Substitutions in a minibinder against an acylphosphatase

The target was an acylphosphatase from Acidobacteriota, possibly a single domain of the protein.

Target sequence: MCYHAALKPIARRYFVRGVVQGVGFRYYVQRHASELGIRGYTRNLEDGRVEVYATGSPRAMAELEGLLAKGPMRSSVRGVEAVEAALVEYKSFRIER

Starting binder sequence: MSLAEEYLEDLREIVAMSRDYLRNPALAREEAPVFRRTVRLLLENFREEVRDPEEYRRYRREMLRIYREVMREFREAQQ

Modelled complex:
Amino acid sequence: MCYHAALKPIARRYFVRGVVQGVGFRYYVQRHASELGIRGYTRNLEDGRVEVYATGSPRAMAELEGLLAKGPMRSSVRGVEAVEAALVEYKSFRIER
Amino acid sequence: MSLAEEYLEDLREIVAMSRDYLRNPALAREEAPVFRRTVRLLLENFREEVRDPEEYRRYRREMLRIYREVMREFREAQQ
């Protein structure tokens, strides 16, 4: 915990499972993360999940979590695991390989 | 699958998602700039990462063809 939570972004890593690859999920996340001022990355994992590393204000992160659970129209999200993560600075929200 | 093929498949994924917004003019109007920005970022990363000149030119040509086709669809859907 930083000494001023409202002044410092939080960081989390999400693992999204379901029908989430090949349906535009990473680009849906990038769109919404950018709009929310969230930084980090998303990528497809070999096991079929989508990984999302995100940093942002607690409010923006709460909105992102709702969007991850919903997903784009062609997806079917069966679960989202969230874990605490170290804060790593990114300049934007990227798609990683 | 080659890195260039991965980028083309990513474009196809973006297109599939974005085409769902063509079903009415208001959705198409809102999605068109998002689609353009998303593909622009994809093409920027593609240029930085795909090193083989012949592979780059071949795949870029196809990606631009697809992009132009979909942008035309968005323009038509907004009418």

All structures and outcomes described here were predicted by a model, and none was measured in an experiment.

The first design carried Y21Q/L42I, and the modelled interface improved over that of the starting binder. In the binder's first helix, Y21 had hydrogen bonded to target R31, whereas the smaller glutamine lay against target M73. In the second helix, L42 had only grazed target Y27 and R97, while isoleucine packed against Y27, whose ring offers a good surface for a nonpolar side chain. The whole binder also shifted. Its E6 gained a salt bridge to target R97, and its M17 gained packing against target V23 and a backbone hydrogen bond with target R74. In exchange, binder E13 lost its packing against target G24 and its salt bridge to target R26, and binder I14 left target Y27. The benefit could have come from either substitution or from the new seating they produced together. Both were carried forward in the running best.

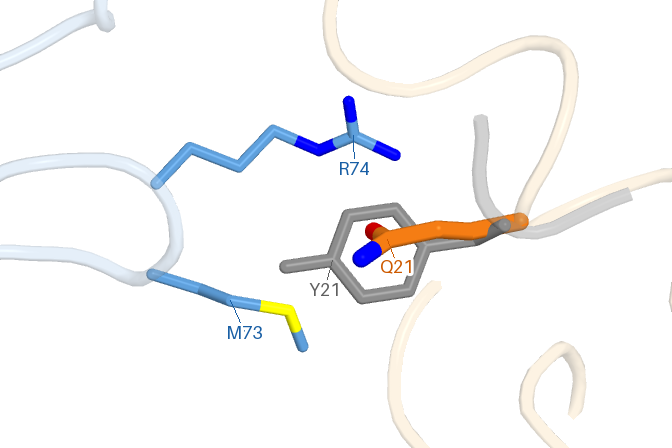
Y21Q near target M73 and R74, with the old binder laid onto the new pose, the old side chain in gray, the new one in orange and target residues in blue. These views use one predicted model apiece and draw its polar contacts as dashes; the description keeps to bonds found in a majority of the models.

With R37K/L41V, the binder was far less likely to bind, by the model. Both original residues sat in the second helix and rested against target R31, with R37 bringing its own positive charge close to that arginine. The model could not place the variant reliably, so there were no new contacts to inspect. Lysine preserved the like charge while valine shortened a packing side chain, which may have left the repulsion with less to offset it.

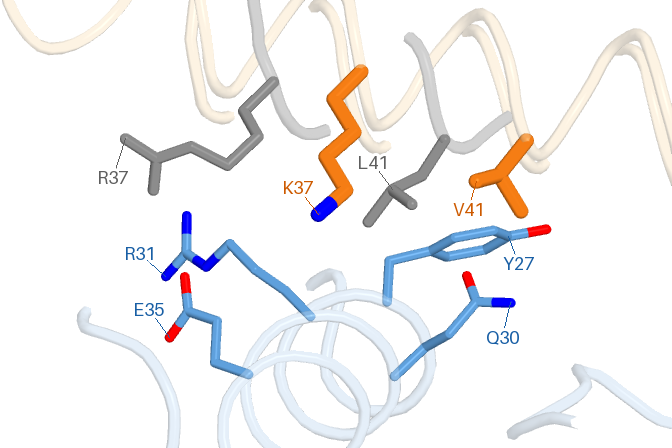
R37K/L41V with target Y27, Q30, R31 and E35.

E6Q/E13P, in the first helix, made the modelled interface deteriorate sharply. Binder E6 had packed against target R97 and formed a salt bridge with it, and binder E13 had lain against target G22. No dependable binding arrangement emerged for the variant. Neutral glutamine cannot form a salt bridge, and proline within a helix lacks the backbone NH needed for regular helical hydrogen bonding. Either could have contributed.

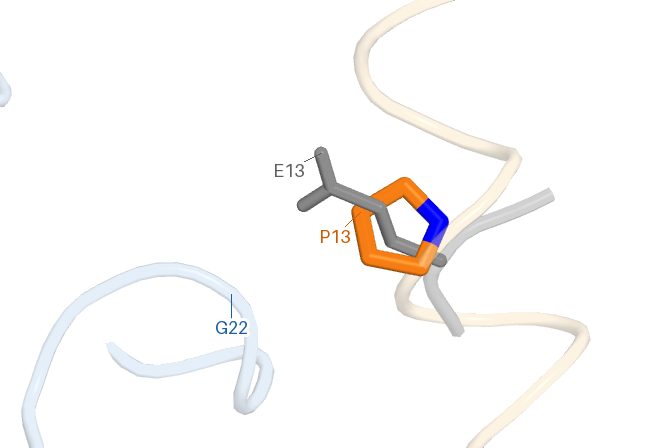
E13P beside target G22.

Next came L41Y/I42F, which left the binder much less likely to bind, according to the model. In the running best, these second-helix neighbours packed against target R31 and Y27, respectively. With aromatic rings at both positions, the binder's placement became uncertain. The rings may have been too bulky for the space between helix and target, though the pair did not reveal whether one alone would fit.

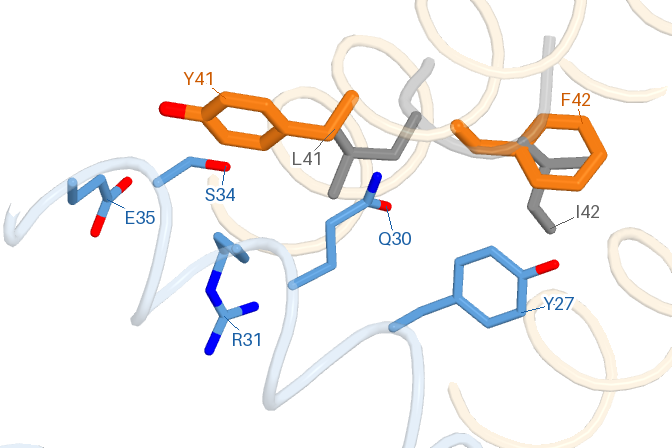
L41Y/I42F with target Y27, Q30, R31, S34 and E35.

The single substitution R37A improved the modelled interface greatly. Binder R37 had pressed against target R31, putting two positive charges side by side, and alanine made only glancing contact there. Elsewhere, binder Q21 gained a hydrogen bond to target R74. Relief of charge repulsion was the likeliest explanation, consistent with the lack of benefit from the earlier design containing lysine, and alanine also suits a helix well. A contact can apparently cost more than it contributes. This design became the running best, carrying Y21Q/R37A/L42I.

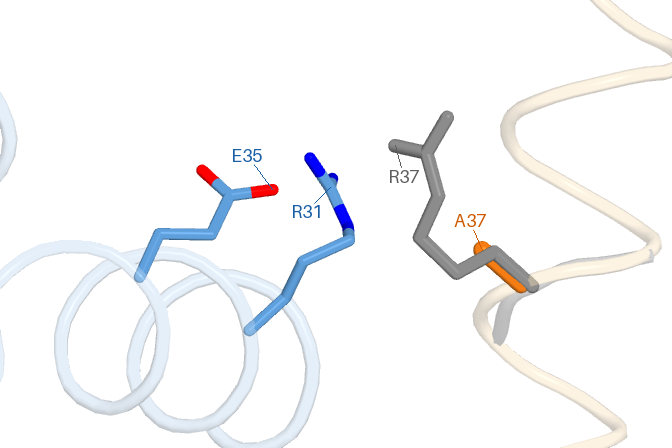
R37A near target R31 and E35.

Adding Y7H/A32F left the binder about as likely to bind as before, by the model. In the first helix, Y7 had packed against target R97, and histidine hydrogen bonded to that residue instead, perhaps an even exchange. Binder position 32, in the second helix, had no lasting contact with the target as either alanine or phenylalanine. Neither substitution was kept.

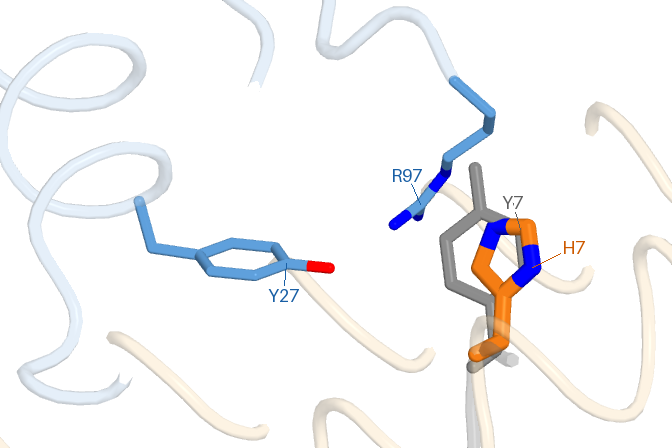
Y7H with target Y27 and R97.

The modelled interface deteriorated severely with D20E/A26E. Binder D20, in the first helix, had made no stable contact in the running best, while the longer glutamate reached target R74, lying against it and forming a salt bridge. At the same time, R74 lost its backbone hydrogen bond with binder M17 and its hydrogen bond with binder Q21. Position 26, in the binder's loop, did not engage the target before or after. The new charge pair may have displaced a better arrangement around R74, but this design could not separate that from an effect of the loop substitution.

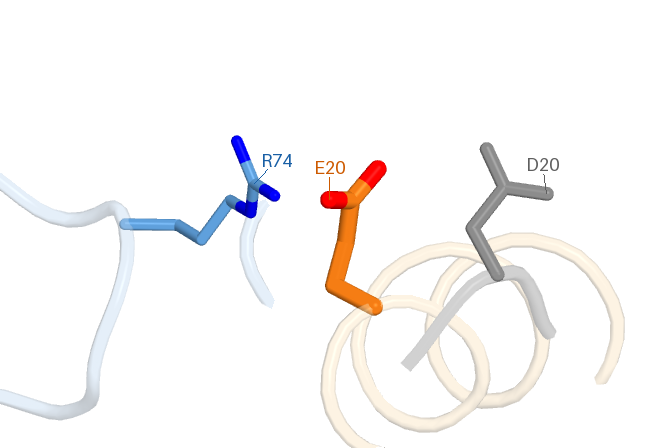
D20E, from the D20E/A26E design, beside target R74.

D20E alone made the binder less likely to bind, by the model. Glutamate again formed a salt bridge with target R74 where aspartate had been unengaged, and the same hydrogen bonds from binder M17 and Q21 disappeared. An added salt bridge was therefore no guarantee of a better prediction, possibly because exposed charges are already well satisfied by water. The setback was smaller than with D20E/A26E, suggesting that A26E had done further harm that the contacts did not explain.

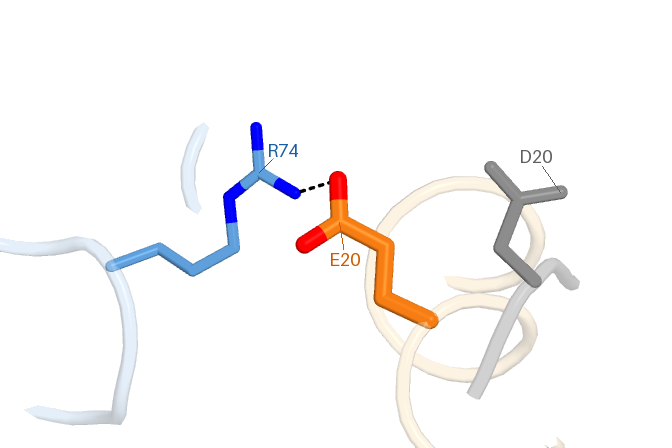
D20E beside target R74.

When the substitutions were M17I/D20E, the modelled interface held roughly level with the running best. Binder M17 had packed against target V23 and R74 and made a backbone hydrogen bond with R74, whereas isoleucine retained only the V23 contact. Binder E20 formed its salt bridge to R74, and binder Q21 again lost its hydrogen bond. Compared with D20E alone, M17I seemed to make up the deficit, although the contacts did not show how. Since both hydrogen bonds were absent here too, their loss could not by itself account for the earlier setbacks. The running best was unchanged.

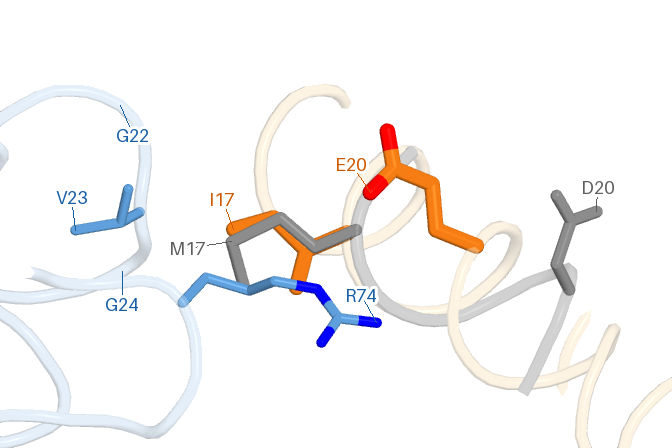
M17I/D20E with target G22, V23, G24 and R74.

D20E/E30Q caused the modelled interface to deteriorate. This time binder E20, like the aspartate it replaced, found no regular partner on the target. In the binder's second helix, position 30 went from no sustained contact to brushing target M73, and its neighbour E31 began to pack against that methionine. Binder Q21 lost its hydrogen bond to target R74. The outcome resembled that of D20E alone, so the added contact with M73 appeared to offer little.

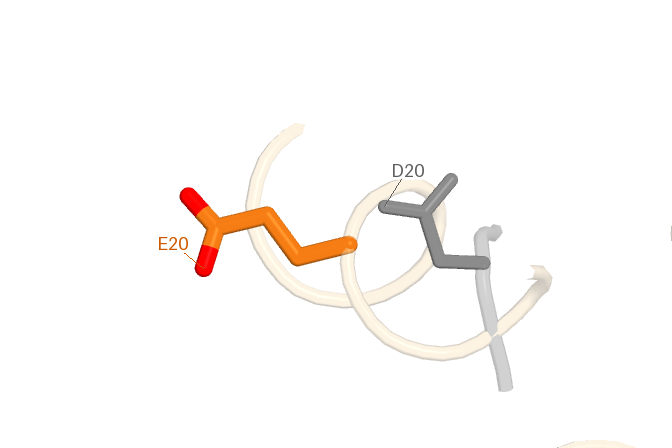
D20E, from the D20E/E30Q design, with no target residue near enough to be drawn.

By the model, D10E/E13S was far less likely to bind than the running best. Binder D10, in the first helix, had formed salt bridges to target R26 and R97 while both hydrogen bonding to and packing against target Y27. Binder E13 had merely skimmed target G22. The variant had no trustworthy position on the target. Glutamate keeps aspartate's charge but adds a methylene group, which may have pushed the carboxylate out of register with its partners. A contribution from E13S could not be excluded.

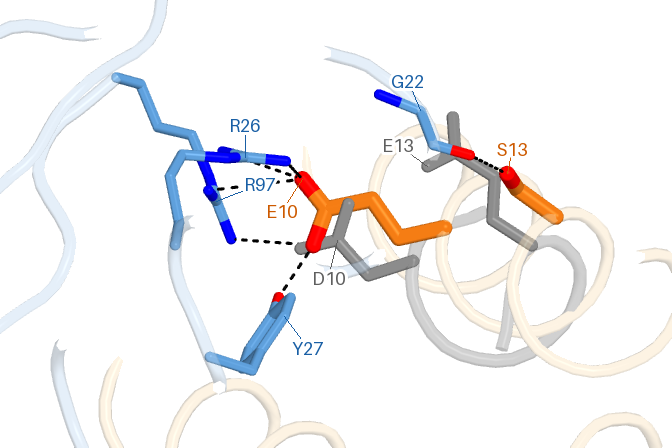
D10E/E13S with target G22, R26, Y27 and R97.

Y7H on its own left the modelled interface essentially as good as before. The binder's tyrosine had rested against target R97, and here histidine scarcely reached it, without the hydrogen bond seen in Y7H/A32F. Both designs fared alike despite that difference, which suggested that the exact contact at this position mattered little. Tyrosine stayed in the running best.

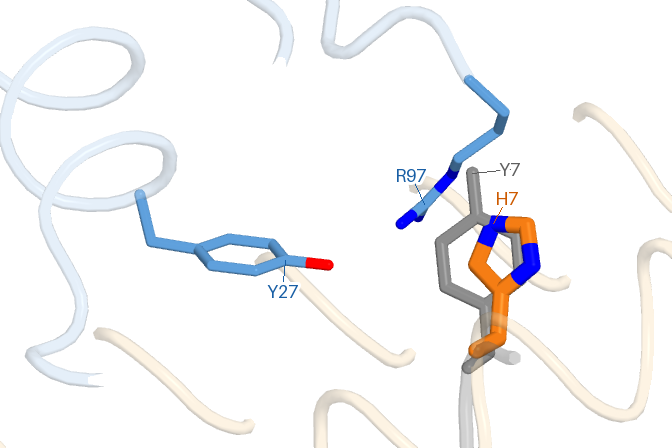
Y7H near target Y27 and R97.

With D10E/E31D, the modelled interface deteriorated drastically. Binder E31, in the second helix, had held no consistent contact, whereas binder D10 had tied together target R26, Y27 and R97. The model found no convincing complex for the variant. D10E had now accompanied a large loss alongside two different substitutions at marginal positions. This strengthened the inference that side-chain length mattered at position 10, although D10E was not isolated.

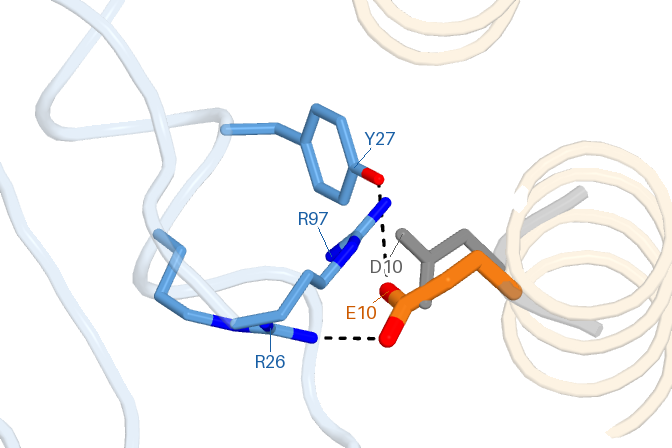
D10E with target R26, Y27 and R97.

N24S, in the loop following the binder's first helix, made binding less likely in the model. Neither asparagine nor serine kept contact with the target. Nearby, however, binder D20 gained a salt bridge to target R74, while the M17 backbone hydrogen bond and the Q21 hydrogen bond to R74 were lost, echoing D20E alone. Asparagine often helps shape the turn at the end of a helix, so replacing it may have altered how this part of the binder met R74.

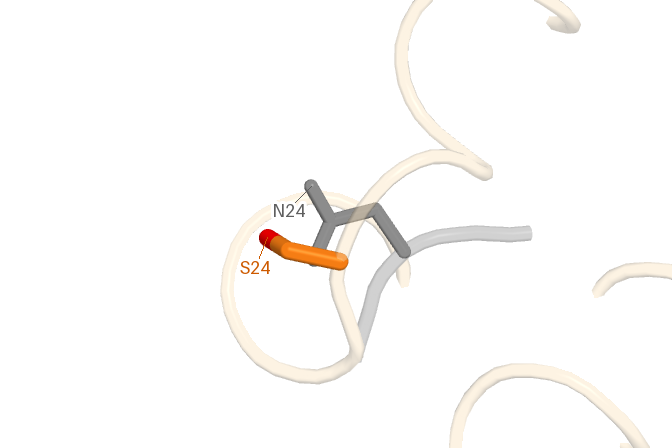
N24S, with the old binder laid onto the new pose and no target residue near enough to be drawn.

After N45F, the binder was much less likely to bind, by the model. N45, in the second helix, had hydrogen bonded to target Q30, and the variant could not be positioned with any certainty. Phenylalanine's side chain cannot replace an amide's hydrogen bond, and it needs considerably more room. Loss of the polar partner, crowding or both could have been responsible.

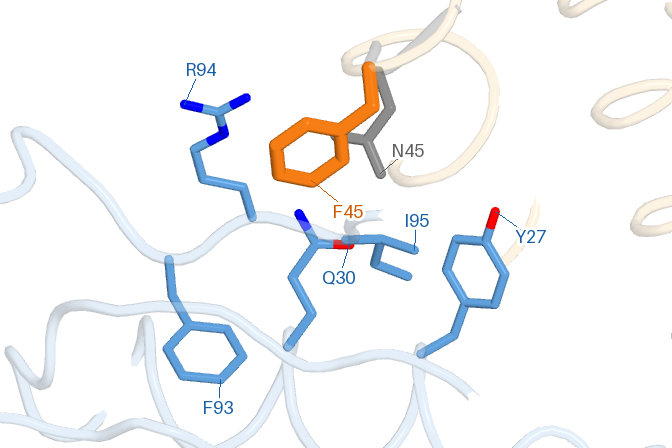
N45F, with the variant laid onto the earlier design's pose, near target Y27, Q30, F93, R94 and I95.

The modelled interface deteriorated with L3S, near the start of the binder's first helix. Leucine had made only faint contact with target R97, and serine made none that persisted. So small a change in contact explained little. Serine favors helices less than leucine does, and it may have loosened the segment that presented binder E6 and Y7 to R97.

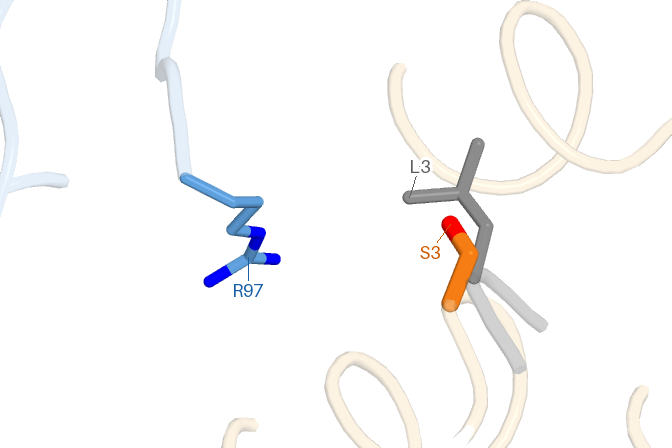
L3S near target R97.

D10I made the design far less likely to bind, according to the model. The binder's aspartate had joined target R26 and R97 through salt bridges and target Y27 through a hydrogen bond and packing. With isoleucine, no reliable complex was predicted. A nonpolar side chain can supply none of those polar interactions and would probably sit poorly between two arginines. Together with the D10E designs, this pointed to a need for both the charge and the short reach of aspartate.

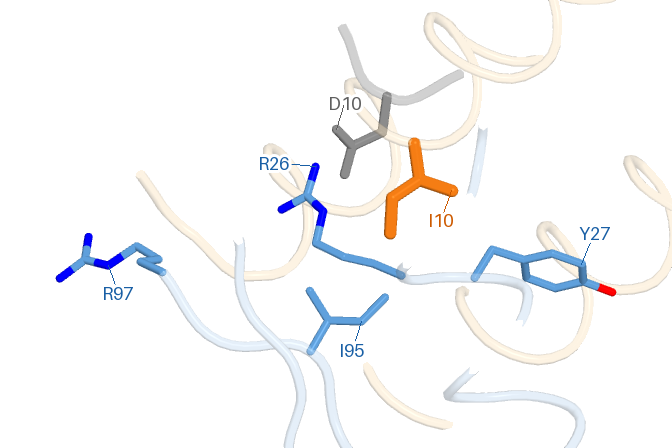
D10I with target R26, Y27, I95 and R97.

With E13K/V34I, the modelled interface deteriorated. Binder E13 had lightly brushed target G22, and lysine had no settled contact. Binder position 34, in the second helix, remained at the fringe of target R31 as either valine or isoleucine. These contacts did not account for the loss. Reversing a negative charge near an arginine-rich target surface could have been unfavorable even without direct contact, but the two substitutions were not separated.

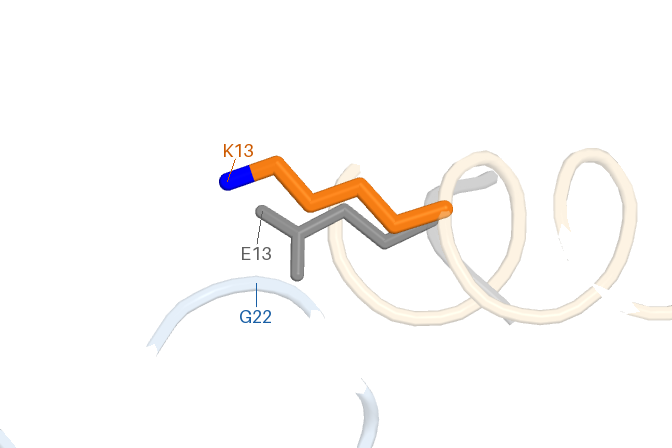
E13K near target G22.

The best design overall carried Y21Q/R37A/L42I. It had a confidently predicted interface and was far more likely to bind than the starting binder, by the model.

Final binder sequence: MSLAEEYLEDLREIVAMSRDQLRNPALAREEAPVFRATVRLILENFREEVRDPEEYRRYRREMLRIYREVMREFREAQQ

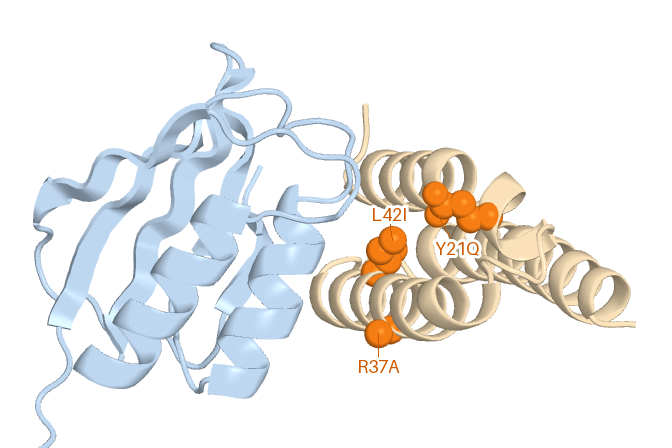
The whole final complex, with the target in pale blue, the binder in pale orange and the side chains that differ from the start as orange spheres.

Against this target, the predictions favored a binder that complemented a surface rich in arginines. The clearest preference was for aspartate at binder position 10, engaging target R26, Y27 and R97. Binder E6 added a salt bridge to R97, while position 7 accepted tyrosine or histidine. Further along the first helix, the favored arrangement had a nonpolar residue at 17 against target V23 and glutamine at 21 hydrogen bonding to target R74. On the second helix, it had moderately sized side chains, with T38 and I42 against target Y27 and L41 against target R31, along with the small amide of N45 for target Q30 and a small, uncharged residue at 37.

The predictions argued against a positive charge beside target R31, a longer or nonpolar residue at binder position 10, and a bulky nonpolar ring at 45. They also favored keeping binder L3, D20 and N24, despite their limited contact with the target. With less certainty, because the evidence came only from paired substitutions, they discouraged proline or lysine at binder position 13, loss of the charge at 6, valine at 41, and aromatic rings at 41 and 42 together.